# A minibinder for a universal stress protein

The target is a universal stress protein from Sphaerotilaceae.

Target sequence: MYRNILVPLDGSETALRGLREALRLAEHRPSTLHLLHVLADYPLMVEMSRGVDFEVSRQRLRQHGAQVLAVGERLAAQAGIECRSTVCEAQGQRVADLIVAEARQQHCGLIVIGSHGRRGVGHALLGSDAELVARLAPMPVLLVKGASDSGHAE

Starting binder: MKKEYVSNVEFKSGRVLRLISDEDTELELVFSNGDRFILKDGKFTYIKGDEVKIFDKDDPEVKELLKQYD

Structure prediction before any mutation:
Amino acid sequence: MYRNILVPLDGSETALRGLREALRLAEHRPSTLHLLHVLADYPLMVEMSRGVDFEVSRQRLRQHGAQVLAVGERLAAQAGIECRSTVCEAQGQRVADLIVAEARQQHCGLIVIGSHGRRGVGHALLGSDAELVARLAPMPVLLVKGASDSGHAE
Amino acid sequence: MKKEYVSNVEFKSGRVLRLISDEDTELELVFSNGDRFILKDGKFTYIKGDEVKIFDKDDPEVKELLKQYD
């Protein structure tokens, strides 16, 4: 069994699907879930383009990230699973690179990440970044998809 | 009542990863070398480069393939 598992969260249902799968994996063995929220550059740039002060925008996004992680922490606590939470800021780095770096830093043997199978348009950061994480990670990556999300090839 | 498919993925080292999928969930395990195992609808799909093989999850050949990983 993997002792340390990284679970990226962004507040989407896709990310929560990943968390629920990680909780199922940890149910019978002592594993620590490392919950990670990455503050991506794009939402910050959108806020600033609307005239919102940089520090106000940054603080709003950090508060949102803390709320995302609090949901994950509550689900882990309800399941009796140990977890630790981290927020990090992209600051020009790719979200996928930060996910892999955190997994390495926390000695995670597995990354469990929700993935979108949406055709045409990627909206969630974790959905578009999940495939890149799988390509970059030096440890196994478990992609968790809704069955209907991956159904149509054409 | 949803149908669940339980697969115990046993690696070369003896580590076991217990995967549970259902009719609403597809699981894809990706290794650092790019090889992939997809668990969906009670089937196990192995992808290595351009090679694609599909097995029932209880197929003994799946167990042999997994011995190459970890």

All structures and effects described here are computed, and none has been confirmed by experiment.

## The third strand and outlying positions

The first mutant changes binder glutamate 26 to tyrosine. Glu26, in the third strand, makes a backbone hydrogen bond with target Lys145 and packs against it. If this change goes ahead, the starting design is predicted to remain by far the better binder. The mutant has no reliable docked arrangement. A bulky, uncharged ring may suit the space beside the positive lysine poorly.

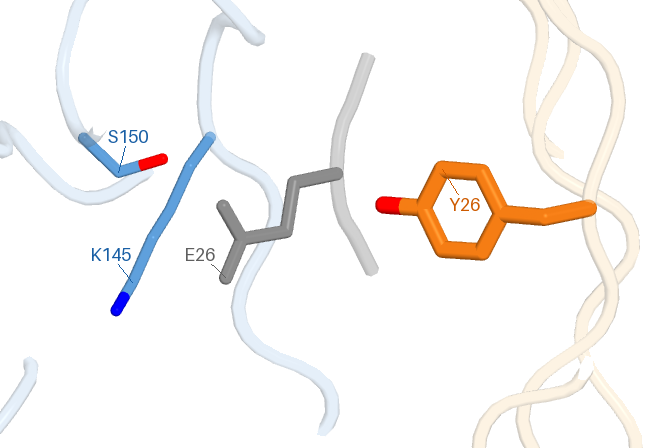
Glutamate 26 to tyrosine, overlaid on the starting pose near target Lys145 and Ser150, with the old side chain gray, the new one orange and target residues blue. These views use one predicted model apiece and draw its polar contacts as dashes; the text goes by what most predictions agree on, which may be fewer bonds.

Next comes valine 62 to leucine, at a position in the binder's helix with no lasting target contact. When you put this change in, predicted affinity rises, and the mutant becomes the running best. Leu62 makes no lasting contact either. Leucine generally favors helices more than valine does, so it may steady the binder's fold.

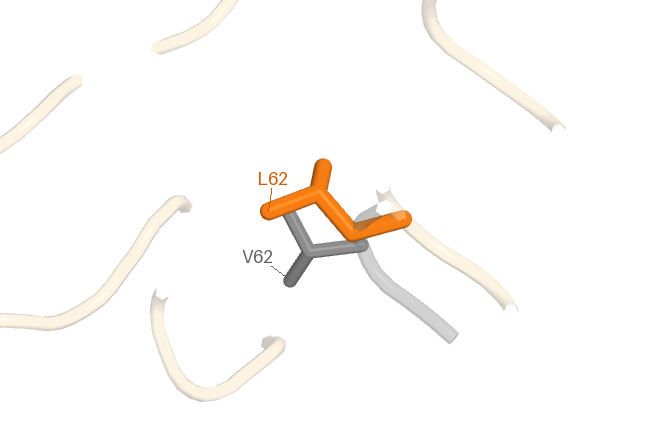
Valine 62 to leucine, with no target residue near enough to draw.

Binder Glu23 lies in a loop and has no consistent target partner. Changing glutamate 23 to aspartate greatly weakens predicted binding. No dependable complex emerges, and the contacts do not explain why. The shorter side chain might disturb the loop leading into the third strand.

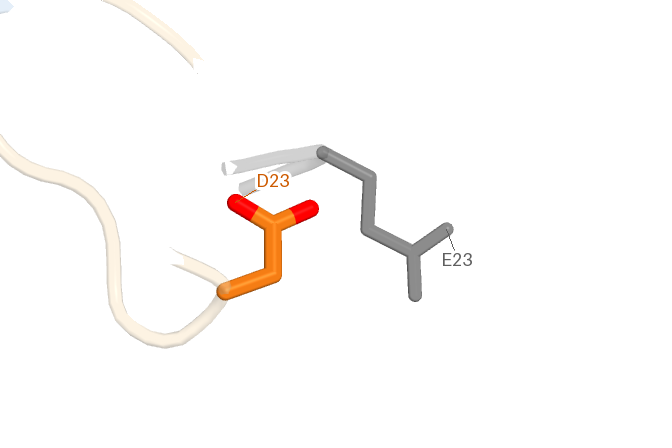
Glutamate 23 to aspartate, overlaid on the running best's pose, with no target residue close by.

Aspartate 58 to asparagine removes a charge from another binder loop position without stable target contacts. With this change, the running best is roughly matched in predicted binding. Asn58 stays off the interface, while binder Arg18 gains packing and a hydrogen bond with target His28, to no evident benefit. Asp58 stays.

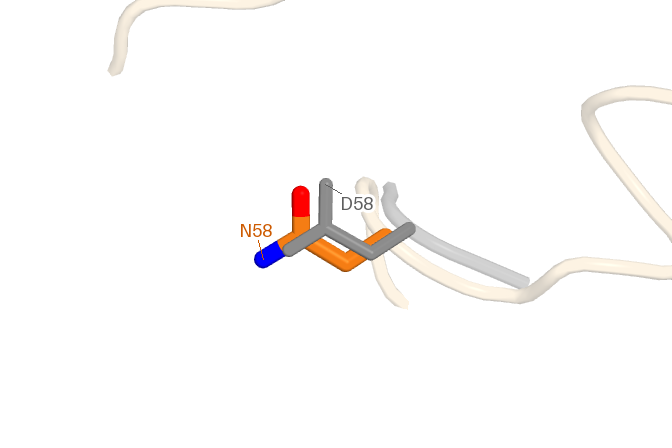
Aspartate 58 to asparagine, with no target residue within drawing range.

## The face toward target Met1 and Tyr2

Binder Arg15, in the second strand, packs against target Met1 and Tyr2. When you change arginine 15 to lysine, predicted affinity holds. Lys15 keeps only the Tyr2 contact, suggesting that Met1 contributes little. The change is not kept.

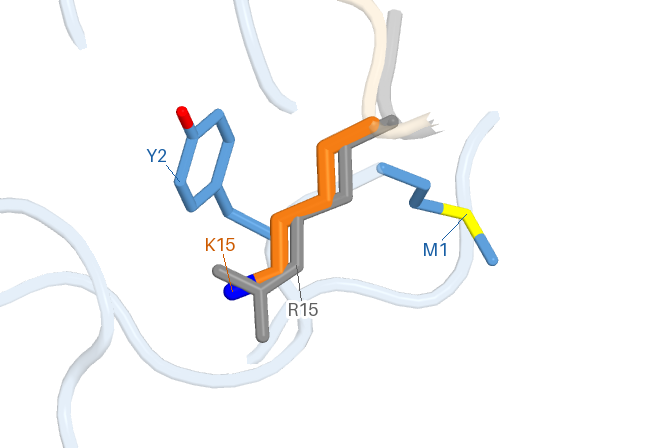
Arginine 15 to lysine, beside target Met1 and Tyr2.

Arginine 15 to glutamate reverses the charge against the same two target residues. This leaves predicted binding about as it is. Glu15 packs on both and forms a salt bridge with target Arg29. Binder Val16 adds a backbone hydrogen bond to Arg29, and binder Arg18 packs on target His28. Since either charge is tolerated, the carbon stem of the side chain may matter more than its tip. Arg15 remains.

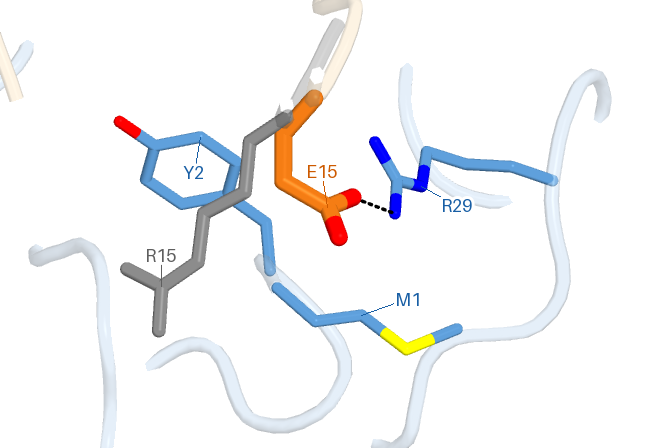
Arginine 15 to glutamate, with target Met1, Tyr2 and Arg29.

Phenylalanine 11 to leucine replaces a ring in the binder's first strand that rests on target Tyr2. If this change goes ahead, the running best is predicted to be outperformed, so Leu11 is carried forward alongside Leu62. Leu11 only grazes Tyr2, and binder Arg18 packs on target His28. That second contact also appears in mutants with no gain, so it is an incomplete explanation. The smaller side chain may let the binder's sheet settle more comfortably.

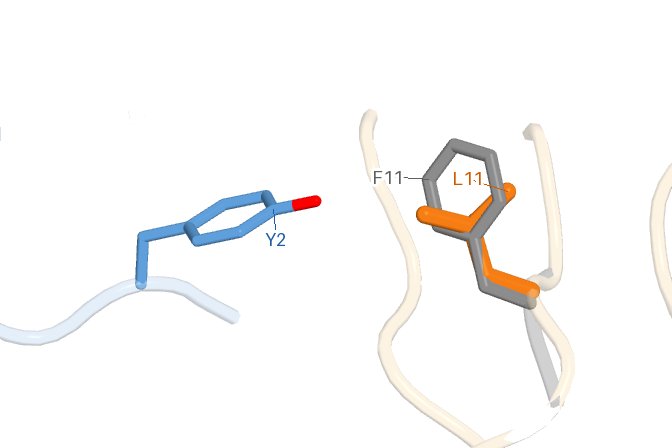
Phenylalanine 11 to leucine, next to target Tyr2.

## The binder's helix and sixth strand

Binder Leu66 sits in the helix without a persistent target contact. When you change leucine 66 to phenylalanine, expected affinity stays level. Phe66 gains no target partner, and the fold apparently accommodates the ring. Leu66 is retained.

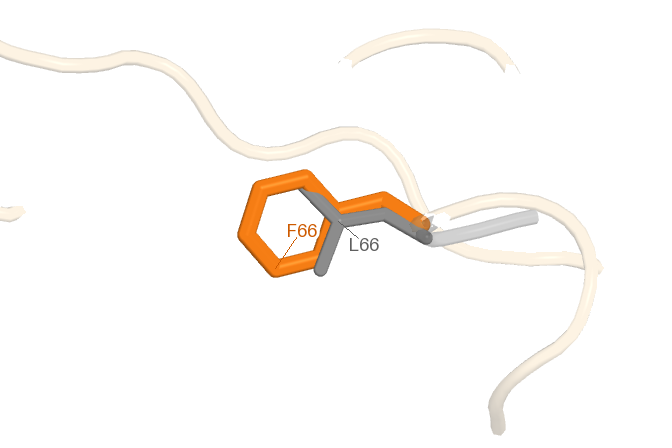
Leucine 66 to phenylalanine, with no target residue close enough to show.

Binder Glu51, in the sixth strand, also lacks a regular target contact. Changing glutamate 51 to isoleucine leaves modelled binding essentially unchanged. Isoleucine generally suits strands, but it finds nothing on the target here and is not adopted.

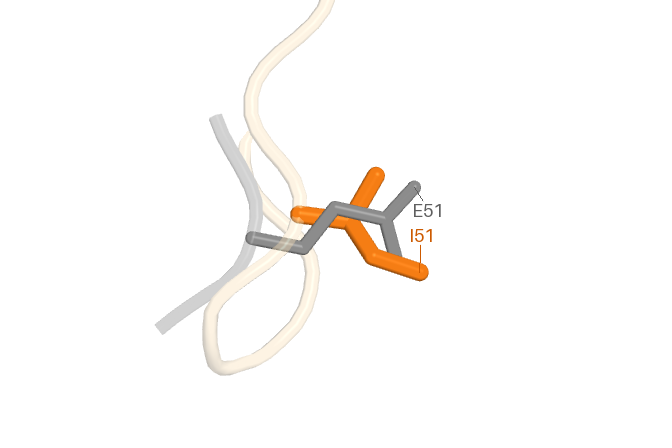
Glutamate 51 to isoleucine, with no target residue nearby.

## Beside target Glu21 and Arg24

Leucine 27 to arginine alters a third-strand binder residue that packs on target Glu21 and Val144. If it goes ahead, the running best is expected to be the better binder. Arg27 still packs on Glu21 and forms a salt bridge with it, but loses Val144 and approaches the like charge of target Arg24. Binder Leu19 also loses its packing on target Leu142. One ion pair probably cannot repay the repulsion and lost hydrophobic contact.

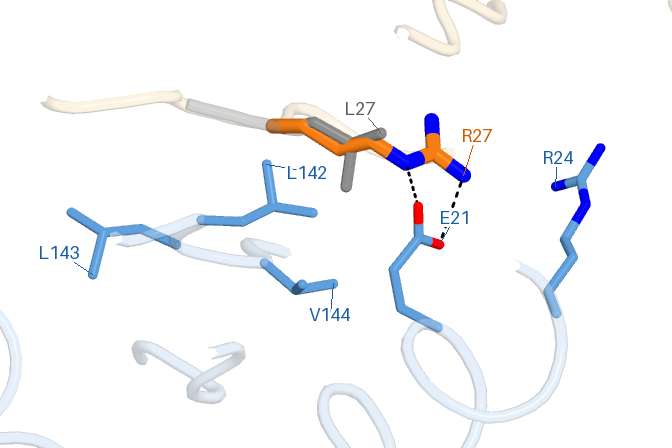
Leucine 27 to arginine, among target Glu21, Arg24, Leu142, Leu143 and Val144.

Binder Asp22, in the second strand, just brushes target Arg24. When you change aspartate 22 to glutamate, predicted affinity falls. The longer side chain does form a salt bridge with Arg24, so the contacts do not account for the loss. A local conformational cost may outweigh the new pairing.

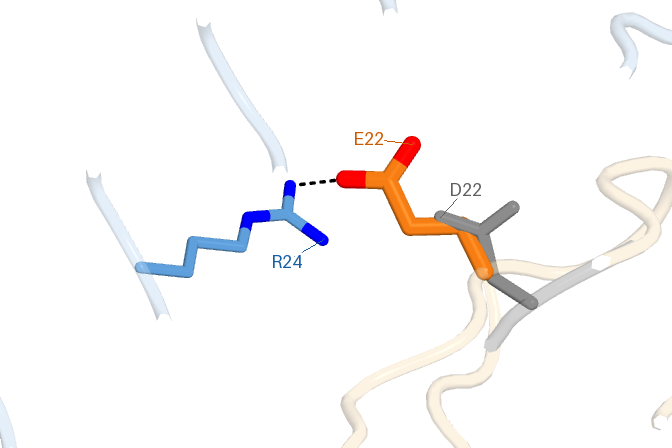
Aspartate 22 to glutamate, beside target Arg24.

## The strand pairing and its flanks

Binder Ser32, in the loop after the third strand, packs on target Pro138. Changing serine 32 to aspartate sharply weakens predicted binding. The mutant cannot be placed on the target with confidence. A likely reason is the cost of stripping water from a carboxylate against this largely nonpolar target loop.

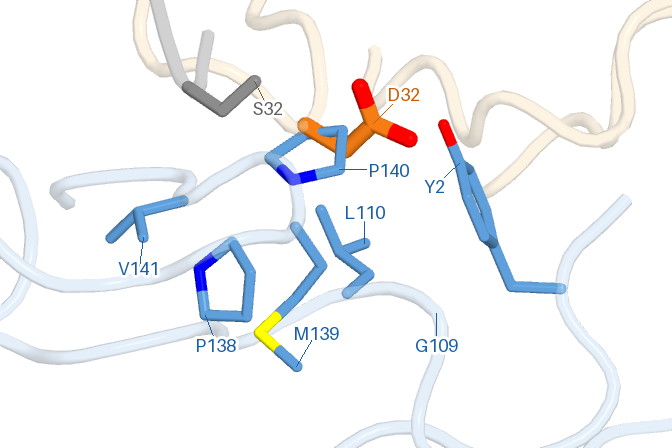
Serine 32 to aspartate, overlaid on the running best's pose near target Tyr2, Leu110 and Pro138 through Val141.

Aspartate 24 to glutamate lengthens a binder loop residue whose backbone hydrogen-bonds to that of target Ala147. With this change, the running best should be about matched in predicted binding. Glu24 keeps the bond, which needs no side-chain atoms, and that probably explains the tolerance. Asp24 stays.

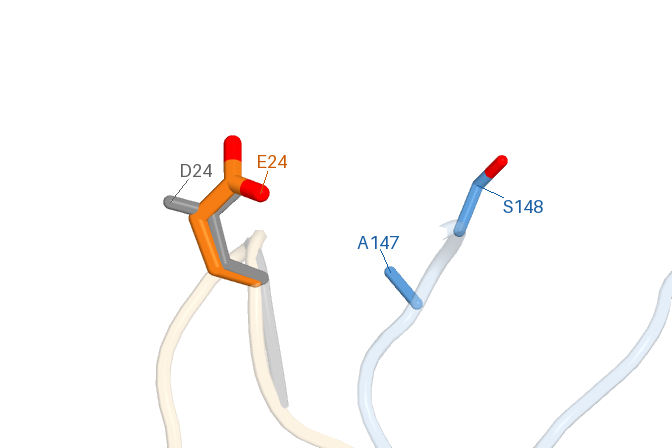
Aspartate 24 to glutamate, near target Ala147 and Ser148.

Binder Glu28 packs on target Leu143, shares a backbone hydrogen bond with it and forms a salt bridge with target Lys145, though it lies near the like-charged target Glu131. When you change glutamate 28 to alanine, predicted affinity drops steeply. No trustworthy bound arrangement remains. Alanine can offer neither the salt bridge nor as much packing, and these together probably outweigh any relief from repulsion.

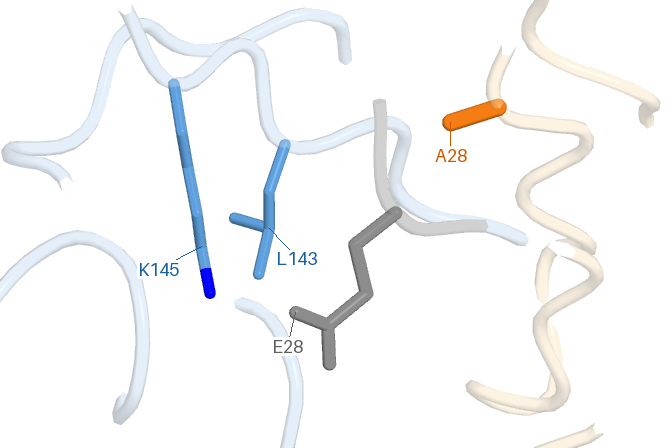
Glutamate 28 to alanine, overlaid on the running best's pose beside target Leu143 and Lys145.

Binder Leu29 packs against target Leu142. Changing leucine 29 to isoleucine weakens predicted binding. Ile29 makes only glancing contact with target Val141 and Leu142. The two side chains have the same atoms, but isoleucine branches closer to the backbone and seems to fill this site less well.

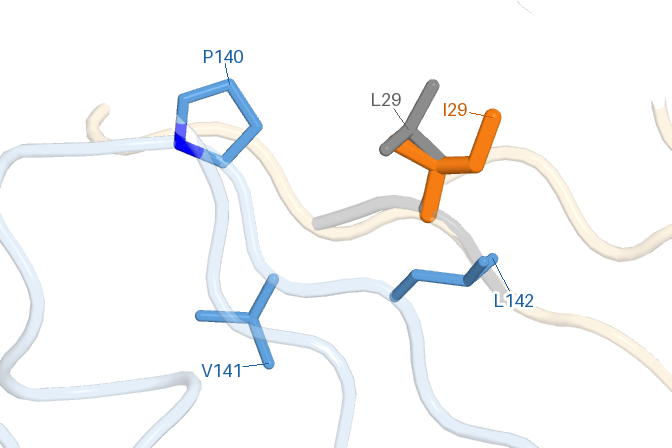
Leucine 29 to isoleucine, facing target Pro140, Val141 and Leu142.

Serine 32 to proline returns to the binder position resting on target Pro138. If this change goes ahead, the running best is predicted to be roughly equalled. Pro32 spreads its packing across target Pro138, Met139 and Pro140. Together with the aspartate result, this suggests that the site accepts compact, uncharged residues without rewarding extra contact. Ser32 is kept.

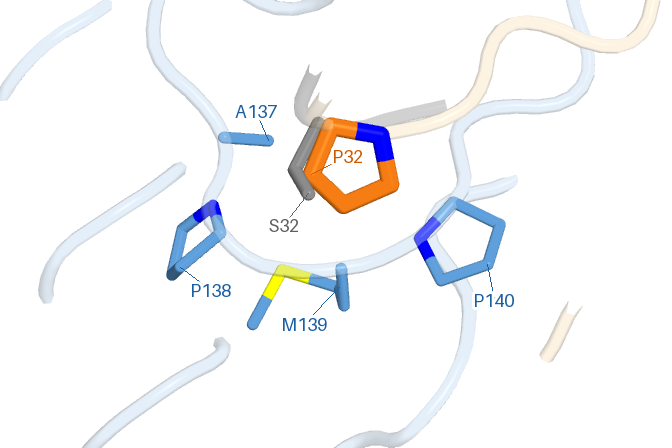
Serine 32 to proline, against target Ala137 through Pro140.

Binder Glu4, in the first strand, forms a salt bridge with target Arg24 in the starting design but only skims it in the running best. When you change glutamate 4 to glutamine, computed affinity holds. Gln4 touches Arg24 just as lightly, so the charge seems dispensable here. The change is not kept.

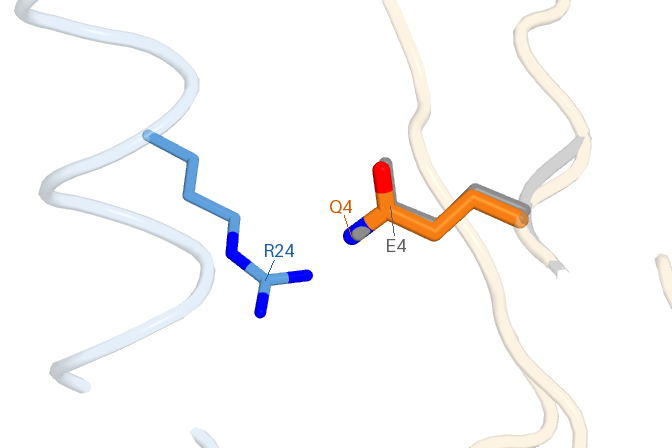
Glutamate 4 to glutamine, near target Arg24.

## The assembled interface

The best design carries two changes, valine 62 to leucine and phenylalanine 11 to leucine. It is predicted to bind far better than the starting design, and its interface is modelled with confidence.

Final binder: MKKEYVSNVELKSGRVLRLISDEDTELELVFSNGDRFILKDGKFTYIKGDEVKIFDKDDPELKELLKQYD

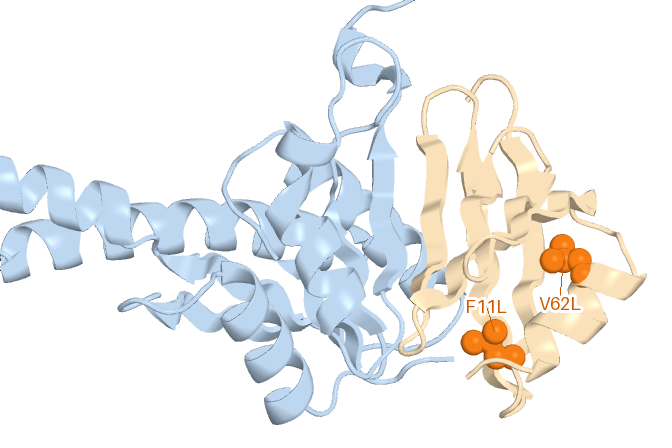
The final complex, with the target pale blue, the binder pale orange and the side chains that differ from the start as orange spheres.

The predictions favor a binder that pairs a strand with the target's, with backbone hydrogen bonds from binder positions 24, 26, 28 and 30 to target Ala147, Lys145, Leu143 and Val141. Along it, they favor glutamate at binder positions 26 and 28, beside target Lys145, and leucine at 27 and 29, against target Val144 and Leu142. Binder position 32 suits a compact, neutral residue.

Around this core, binder Leu17 covers target Tyr2 and Leu25, and binder Leu19 and Phe31 pack on target Leu142 and Pro140. Binder Arg18 meets target His28, and binder Arg36 pairs with target Glu131, although none of these positions is tested directly. Leucine is favored at binder positions 11 and 62, despite little or no target contact.

The predictions disfavor tyrosine at binder position 26, alanine at 28, isoleucine at 29, and the charges tried at 27 and 32. They also disfavor swapping the acidic residues at 22 and 23, however conservative that looks. None of the new salt bridges improves predicted binding, so preserving the strand pairing and its close packing comes first.